# How a helical minibinder reads the surface of PyrR

## The target and its site

The target is PyrR, a bifunctional bacterial protein that regulates pyrimidine synthesis genes and also has uracil phosphoribosyltransferase activity. The chain modelled here may be only one domain of it.

Target sequence: MTELPITPKDINEILNNLTSMLLETIQKWEDIVFIGIRSGGVLVAKKVVDLLEEKTGKTLLLGALDIALYRDDLSKMRFYPEVRSTDIPFSVDGKIVILVDDVINTGRSVRAAIDHIVDLGRPMRIYLMVLFDRGGREFPIQADYVGKQVELSDEKIIKIEASENSGSAFDVIISEVDR

The starting binder is a 94-residue helical minibinder, and its second and third helices make the contacts.

Starting design: SEDEEDEEEEEEEARKEAEKMFAEMRKKLEEVRELLESGKFTKEEVEIAYSKFTRVAFDVYFHLKKNGLDDMMDELYELVDEAEELKELFKKLQ

Folding the sequences together gives this model.
């Protein structure tokens, strides 16, 4: 159970713990790739990768699902819609994928992300890392690395945003469901 | 007023930071171009170079979105487009 609010110091501690869990369980970094789900997952993944690179001296690969670096301006369209290469600039074949999201609730987005990754190639294994687990699963999906378990009423939304504060990787925002 | 000066100063600093980030992004793009044009590369070297470019592109994207600098998004997309064109060009030469 997590006490709220979540401070920048708390966020840094959670990220260091996630990084430590990976260091304890990952033996070979050559076959590891990181893929973040949407902007929240990419923010978490990027920070964890930065910390891991500092500690291991290795260069790690990071990609994203559902971040649109493509332009949808019709006047400059040059590709068929199915060409998508800059968000995941590496092969997933034979890799151990660390799939990263900021918050897991029902598991729907994670299930969709797994399906997408399997469409891209044939990973050897997919592990799931989340910053927050708020419960409420609708699928038999559980993260292998959990930063913090949190309890929020169904009327609350938790999300993360990039922070300009040098003492924190991102801000955690809890708001009401619009209705 | 002081509130208007503070907001203007903050926006100016965000734009200056964005320019530095774009310079880094262009540097990574040139590193990819030079690697591919050398003709002496492994698959892993190309993946690392593109990943480094892409990570800087994520940094630019988040910075522009956080600071409401939508007028600078075209420059981001242009650099991403250049990276895609380089990749497609070298696929055809392989």
């Amino acid at each position: 159970m997590t006490e709220l609010p979540i401070t920048p110091k708390d966020i840094n501690e959670i990220l260091n713990n996630l990084t430590s869990m990976l260091l304890e369980t990952i033996q070979k970094w050559e076959d590891i790739v990181f893929i973040g789900i949407r902007s929240g997952g990419v923010l978490v993944a990027k920070k964890v990768v930065d910390l891991l690179e500092e500690k291991t001296g290795k260069t790690l690969l990071l990609g994203a699902l559902d971040i649109a670096l493509y332009r949808d301006d019709l006047s400059k369209m040059r590709f068929y819609p199915e060409v998508r290469s800059t968000d995941i600039p590496f092969s997933v074949d034979g890799k151990i994928v660390i799939l990263v999201d900021d918050v897991i609730n029902t598991g729907r987005s994670v299930r969709a992300a797994i399906d997408h990754i399997v469409d891209l190639g044939r990973p050897m294994r997919i592990y799931l890392m989340v910053l927050f687990d708020r419960g409420g699963r609708e699928f038999p999906i559980q993260a292998d690395y959990v930063g913090k378990q949190v309890e929020l009423s169904d009327e609350k939304i938790i999300k993360i945003e990039a922070s300009e504060n040098s003492g924190s990787a991102f801000d955690v925002i809890i708001s009401e469901v619009d209705r | 007023s002081e509130d208007e000066e503070d907001e203007e100063e903050e926006e100016e600093e965000a734009r200056k930071e964005a320019e530095k980030m774009f310079a880094e992004m262009r540097k990574k793009l040139e590193e990819v171009r030079e690697l591919l044009e050398s003709g002496k590369f492994t698959k892993e070297e190309v993946e690392i170079a593109y990943s480094k470019f892409t990570r800087v592109a994520f940094d630019v994207y988040f910075h522009l979105k956080k600071n409401g600098l939508d007028d600078m998004m075209d420059e981001l997309y242009e650099l991403v487009d250049e990276a895609e064109e380089l990749k497609e060009l070298f696929k055809k030469l392989q």

The site combines a greasy patch with a charged rim. The patch includes the target's Val42 and Leu43 on a helix and Leu62, Gly63 and Ala64 on a strand. Around it lie Lys46, Asp50 and Glu53, along with loops that carry Pro89, Phe90 and Ala162. In the starting model, the binder's Phe58 and Phe62 cover the patch, Arg55 pairs with Asp50 and Glu53, and Asp59 pairs with Lys46. Glu47 reaches Phe90 and Ser91.

Everything here is in silico: the structures and the verdicts on binding both come from a model's own judgement of the interface, and nothing was measured. Each mutant carried two substitutions and was compared with the template, meaning the best design up to that point.

## The middle of helix 2, against the Thr59–Leu62 loop

The first mutant combined I48V on helix 2 with M73F on helix 3. Ile48 only grazed the target's Thr59 and Leu61, and Met73 had no steady contact with the target. Carrying both, the binder was probably no different from the template, which stayed as it was. Val48 made the same light contacts and Phe73 still met nothing on the target, so the interface had little reason to change.

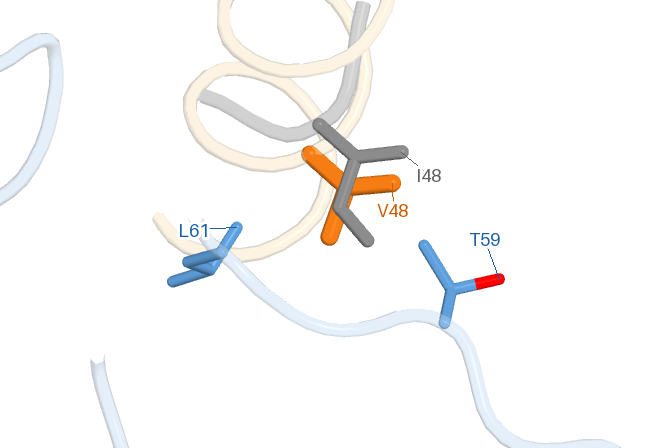
I48V beside the target's Thr59 and Leu61, with the old side chain in gray, the new one in orange and the target's residues in blue. Each close-up shows one of several predicted models, with close polar atoms joined by dashes; some don't hold up in repeat predictions, and the text doesn't count them.

Next came Y50K with K52M. Tyr50 packed against the target's Pro89, while Lys52 lightly touched Thr59. Per the model, the pair probably lowered affinity for the target, and by a lot, so the template was kept. The model could not settle on a way to dock this mutant, which leaves no new contacts to read. One plausible factor is that lysine put a charge where an aromatic ring had met a proline.

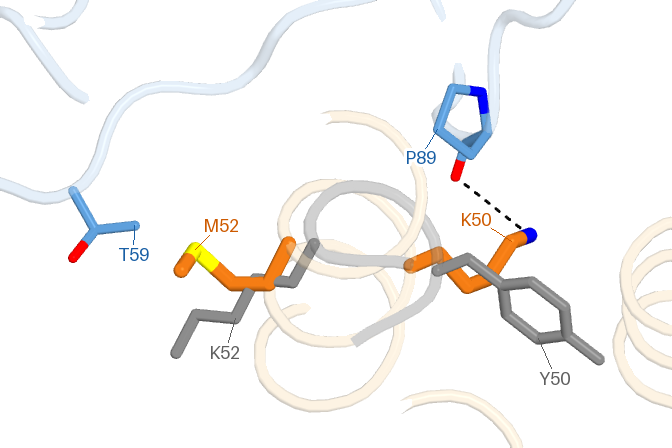
Y50K and K52M, drawn with the target's Thr59 and Pro89.

Position 50 was changed again in Y50L, together with R55K. Tyr50 still packed on Pro89, and Arg55 formed salt bridges with the target's Asp50 and Glu53 while lying against Leu62. The short version for this pair: likely better binding, by a clear margin, and it became the template. Leu50 kept the Pro89 contact. Lys55 held on to Glu53 and Leu62, packed along the target's Lys46 and hydrogen-bonded to the backbone of Leu60. That added hydrogen bond may have helped, although some packing by Phe58, Asp59 and Tyr77 was lost and the two substitutions were never separated.

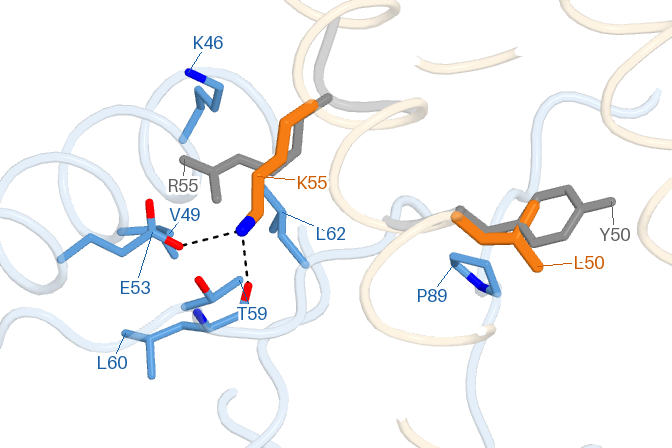
R55K and Y50L among the target's Lys46, Val49, Glu53, Thr59, Leu60, Leu62 and Pro89.

The following mutant paired K55Q with F62V. Lys55 had the contacts just described, and Phe62 packed on the target's Ser39, Val42 and Leu43. With both in place, the binder was predicted to underperform the template by a wide margin, and it was dropped. Gln55 still lay against Lys46 and Leu62 but lost its salt bridge and hydrogen bond. Val62 only brushed Ala162. The pose shifted, and Phe58 gave up Leu62, Gly63 and Ala64 for Leu43. A neutral glutamine cannot pair with Glu53, and valine is much smaller than phenylalanine; either could have contributed.

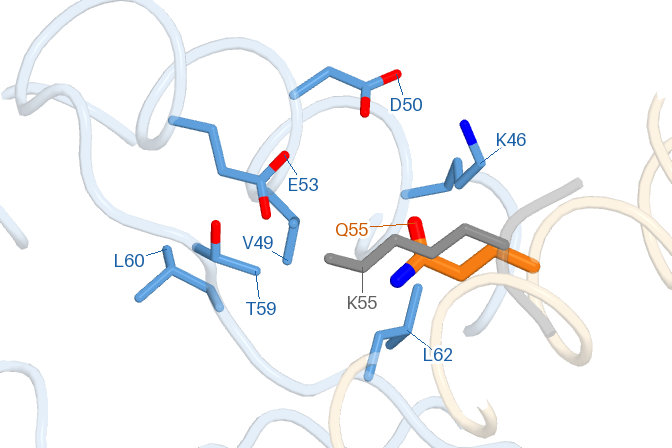
K55Q near the target's Lys46, Val49, Asp50, Glu53, Thr59, Leu60 and Leu62.

## Helix 3, beside Val83

Attention moved to helix 3 with Y77A and V80K. In the template, neither Tyr77 nor Val80 had a steady contact with the target. Predicted binding of PyrR improved clearly after the two substitutions, and the mutant was carried forward as the template. Ala77 only skimmed the target's Val83. Lys80 packed on Val83 and hydrogen-bonded to its backbone, though it also sat near the like charge of Arg38. The new Val83 contacts are a reasonable explanation, but alanine's share is unknown.

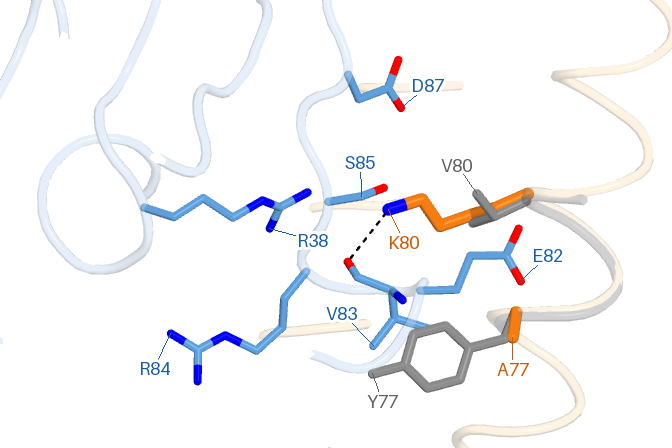
V80K and Y77A, with the target's Arg38, Glu82, Val83, Arg84, Ser85 and Asp87.

## The Asp59 to Lys66 stretch of helix 2

D59G was combined with K66I. Asp59 formed a salt bridge with the target's Lys46, and Lys66 packed on Ala162 and Glu164. Carrying both, the binder was probably weaker than the template, which was retained. Gly59 merely grazed Lys46, and the binder's Lys55 lost its packing there too. Ile66 kept its neighbors and added Ser163, while His63 and Asn67 gained hydrogen bonds to Glu164. Since glycine has no side chain to pair with Lys46, the missing salt bridge is a likely cost.

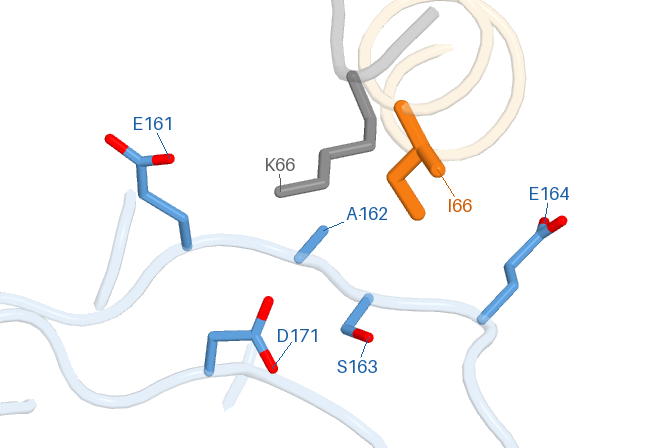
K66I near the target's Glu161, Ala162, Ser163, Glu164 and Asp171.

Position 59 changed again in D59S, this time with F62M. Asp59 was paired with Lys46, and Phe62 covered Ser39, Val42 and Leu43. Per the model, the two together probably lowered affinity for the target severely, and the template stood. Ser59 barely met Lys46, and Met62 kept only Leu43. Phe58 let go of Gly63 and Lys66 of Ala162, while Thr54 gained a hydrogen bond to Asp87. Serine has no charge to offer Lys46, and methionine lacks the aromatic ring; the model does not apportion the loss.

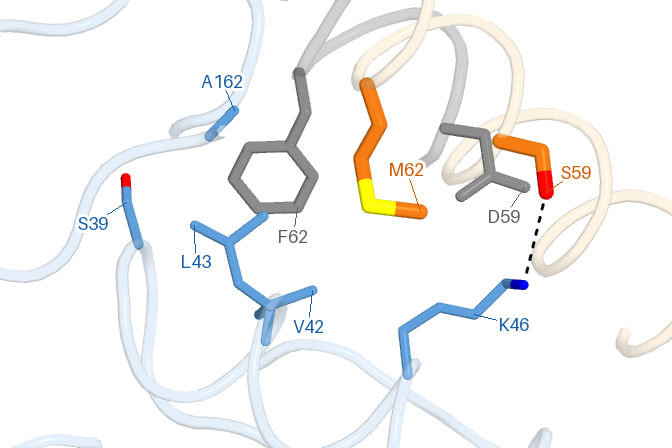
F62M and D59S around the target's Ser39, Val42, Leu43, Lys46 and Ala162.

The next mutant joined S51D to F62I. Ser51 packed on the target's Leu61 and hydrogen-bonded to the backbone of Leu62; Phe62 was in its usual place over Ser39, Val42 and Leu43. The short version for the pair: likely much worse binding, and no change of template. The binder docked differently, with Asp51 just touching Thr2 and Ile62 finding no steady partner. Aspartate brought a negative charge to a spot beside leucine, which may have been unfavorable, but so different a pose blurs the cause.

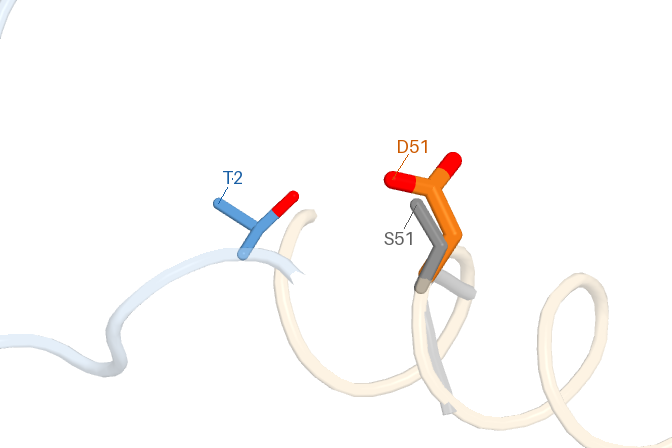
S51D near the target's Thr2, with the old binder laid onto the new pose.

I48V then returned alongside F58Q. Ile48 packed on Thr59, and Phe58 lay across Val42, Leu62, Gly63 and Ala64. With these substitutions, the binder was predicted to fall far short of the template, so it went no further. Val48 touched Thr59 and Leu61 lightly. Gln58 hydrogen-bonded to Arg38 but kept only Val42 from the greasy patch. Placing a polar amide there is the likelier problem, since I48V had made little difference in its earlier pairing.

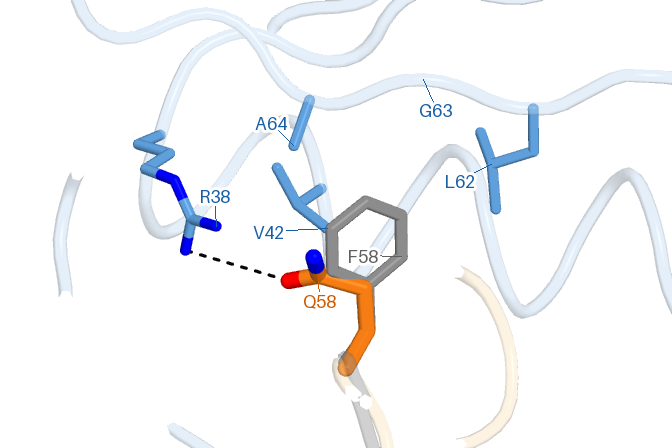
F58Q beside the target's Arg38, Val42, Leu62, Gly63 and Ala64.

## Ser51, the aromatic pair and the charges around them

S51N came with K87E on helix 3. Ser51 contacted Leu61 and the backbone of Leu62, while Lys87 formed a salt bridge with the target's Asp87 and packed on Pro89. Predicted binding deteriorated clearly after the pair, leaving the template in place. Asn51 kept the hydrogen bond and also packed on Leu62. Glu87 kept Pro89 but not the salt bridge, and packing by the binder's Lys52 and Lys55 thinned. Glutamate has the wrong charge for Asp87, which makes K87E the more natural suspect, though not a proven one.

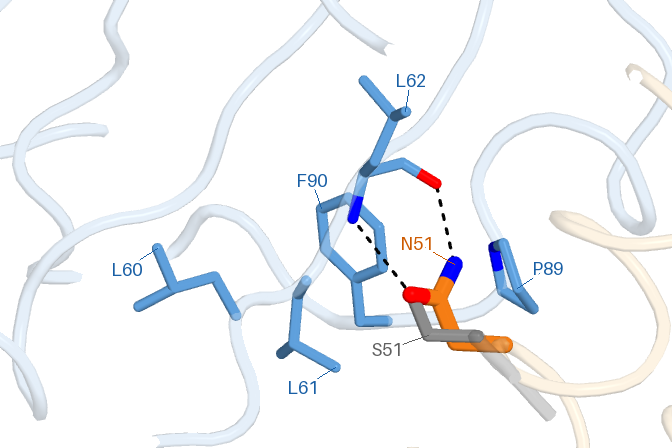
S51N among the target's Leu60, Leu61, Leu62, Pro89 and Phe90.

I48V was next coupled to F62L. Ile48 packed on Thr59, and Phe62 on Ser39, Val42 and Leu43. Carrying both, the binder was probably far weaker than the template, and it was set aside. Val48 kept Thr59. Leu62 retained only Leu43, and Phe58 lost Gly63 and Ala64. Leucine is greasy but smaller than phenylalanine and not aromatic, so it may leave this part of the patch poorly covered.

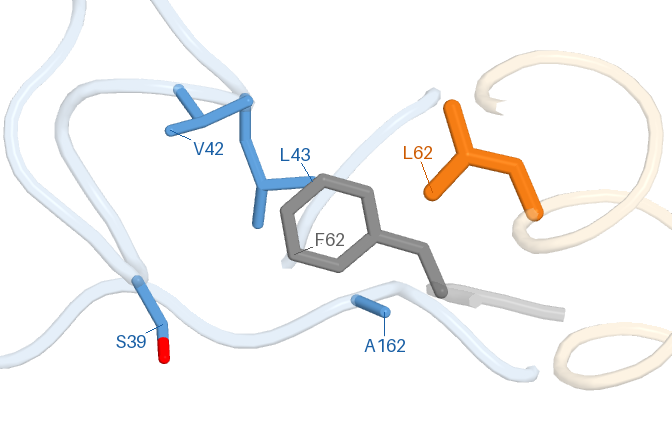
F62L near the target's Ser39, Val42, Leu43 and Ala162.

K55R and F58Y were then tried together. Lys55 paired with Glu53, packed on Lys46 and Leu62, and hydrogen-bonded to the backbone of Leu60; Phe58 covered Val42, Leu62, Gly63 and Ala64. Per the model, the combination probably lowered affinity for the target by a large margin, and the template survived. Arg55 bridged both Asp50 and Glu53 but lost the Leu60 hydrogen bond and sat near the like charge of Lys46. Tyr58 kept Val42 and Ala64, reached Arg38, and lost Leu62 and Gly63. Tyrosine's added hydroxyl may suit a greasy patch poorly.

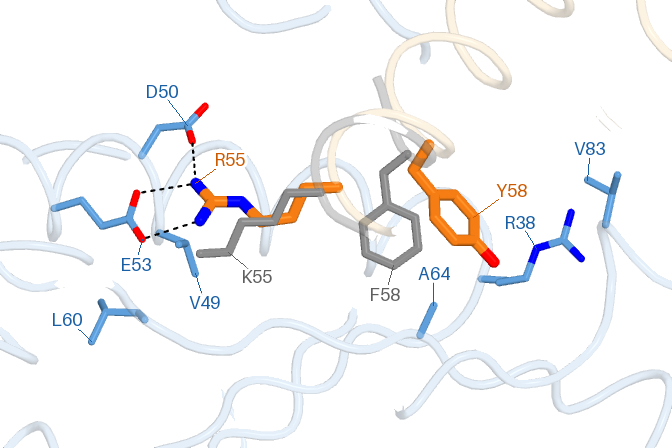
K55R and F58Y, with the target's Arg38, Val49, Asp50, Glu53, Leu60, Ala64 and Val83.

## The Phe90 end and the helix 3 edge

E47W was paired with D59Q. Glu47 packed on Phe90 and hydrogen-bonded to the backbone of Ser91, while Asp59 held its salt bridge with Lys46. The short version for the two: likely much worse binding, so the template remained. No trustworthy docking emerged, so the new contacts cannot be interpreted. Neither replacement carries the negative charge of the residue it replaced, which at position 59 removes the partner for Lys46.

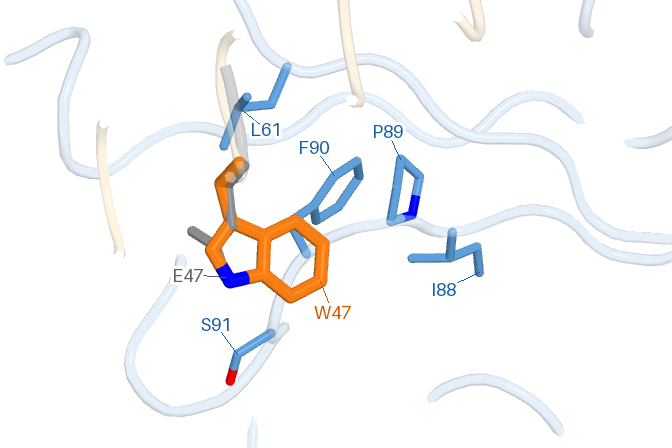
E47W near the target's Leu61, Ile88, Pro89, Phe90 and Ser91, with the variant laid onto the earlier design's pose.

K55L was combined with K80E. Lys55 had its Glu53 salt bridge and Leu60 hydrogen bond, and Lys80 its packing and hydrogen bond at Val83, close to Arg38. With both in place, the binder was predicted to trail the template badly and was discarded. Again the model gave no dependable pose. Leucine cannot pair with Glu53, a probable cost, but the contribution of Glu80 cannot be told apart.

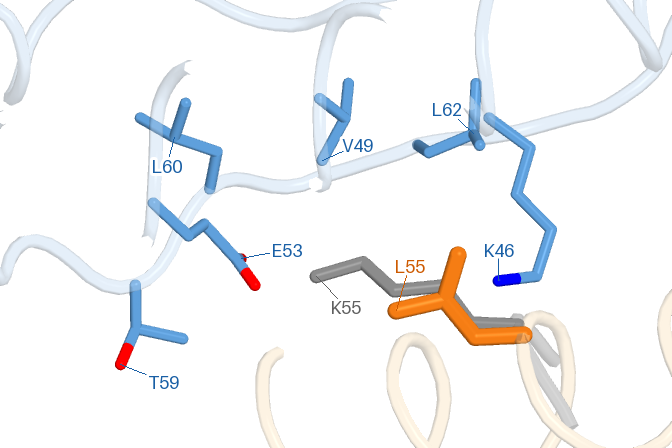
K55L beside the target's Lys46, Val49, Glu53, Thr59, Leu60 and Leu62.

S51V accompanied L76R. Ser51 packed on Leu61 and hydrogen-bonded to the backbone of Leu62, and Leu76 packed on Val83. Predicted binding remained comparable after the two, so the template was not replaced. Val51 gave up the hydrogen bond but packed on Leu61 and Phe90. Arg76 formed a salt bridge with the target's Glu82, and Lys80 gained one with Asp87. The gains may simply have offset the losses.

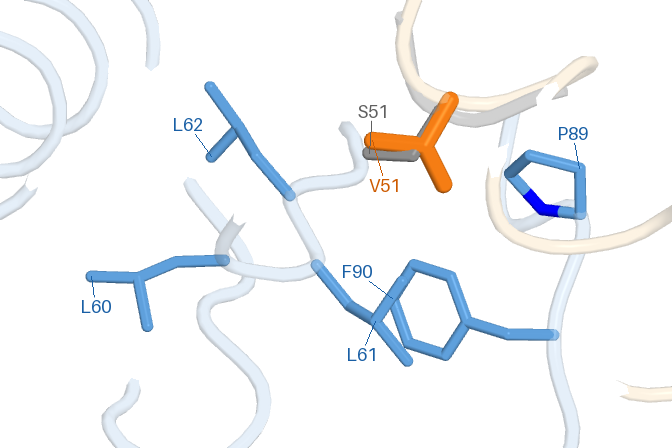
S51V among the target's Leu60, Leu61, Leu62, Pro89 and Phe90.

## The end of helix 2, between Arg38 and Ala162

Y61E was introduced with K66A. Tyr61 packed on the target's Val83 and Arg84, and Lys66 on Ala162 and Glu164. Carrying both, the binder was probably stronger than the template by a clear margin, and it took over that role. Glu61 formed a salt bridge with Arg38, Ala66 packed on Ala162, Ser163 and Glu164, and Phe62 now reached Lys46. A negative charge opposite Arg38 is the simplest explanation, especially with the binder's Lys65 and Lys80 nearby, but the effect of Ala66 was not isolated.

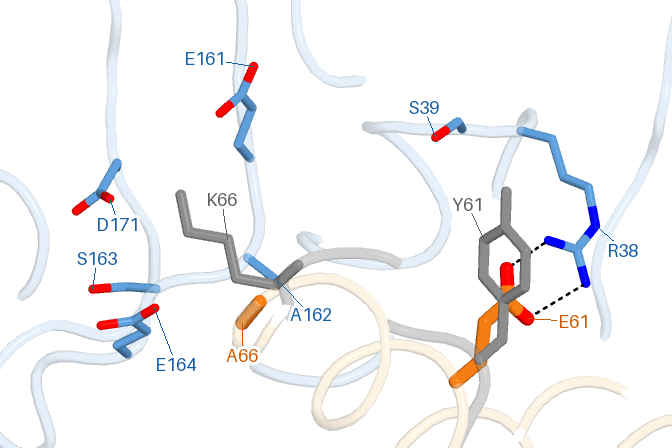
K66A and Y61E, with the target's Arg38, Ser39, Glu161, Ala162, Ser163, Glu164 and Asp171.

## The finished interface

That mutant is the best design overall, predicted to bind far better than the starting one. It carries Y50L, R55K, Y61E, K66A, Y77A and V80K, and its modelled interface is confident.

Final design: SEDEEDEEEEEEEARKEAEKMFAEMRKKLEEVRELLESGKFTKEEVEIALSKFTKVAFDVEFHLKANGLDDMMDELAELKDEAEELKELFKKLQ

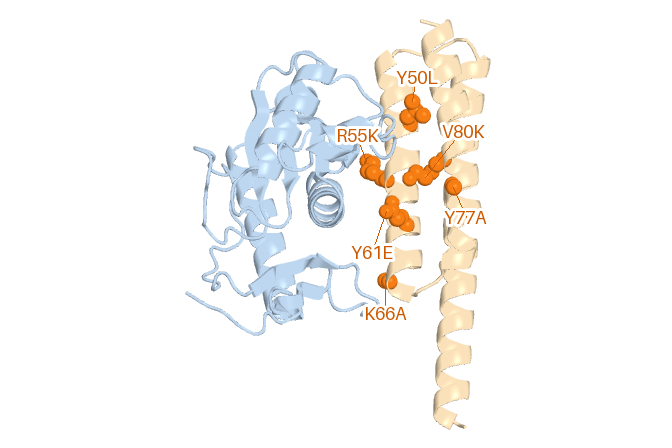
The whole final complex, with the target in pale blue, the binder in pale orange and the side chains that differ from the start as orange spheres.

## What this target wants from a binder

The predictions favor a binder helix that presents two phenylalanines to the greasy patch. Position 58 faces Val42, Leu62, Gly63 and Ala64, and both glutamine and tyrosine accompanied large predicted losses there. Position 62 faces Val42 and Leu43, and valine, methionine, isoleucine and leucine all did the same. Every one of those changes had a partner, so the pattern is strong but not isolated.

Around the patch, charge should complement the target. Lysine is favored at 55, where it meets Glu53 and the backbone of Leu60; arginine, glutamine and leucine all appeared in weaker predicted designs, again in pairs. Aspartate at 59 suits Lys46, and glycine, serine and glutamine each came with a loss. Glutamate at 61 answers Arg38, and lysine at 87 answers Asp87.

Other positions look more tolerant. Leucine at 50 fits against Pro89, where lysine seems risky. Serine or valine may serve at 51, but aspartate is best avoided. Valine is probably acceptable at 48, and a small alanine at 66 fits beside Ala162. Glutamate at 47 and lysine at 80 are worth keeping, though the evidence for each is tangled with a second substitution. Above all, the predictions warn against shrinking or polarizing the aromatic pair, and against removing or reversing the charges that meet Lys46, Glu53 and Asp87.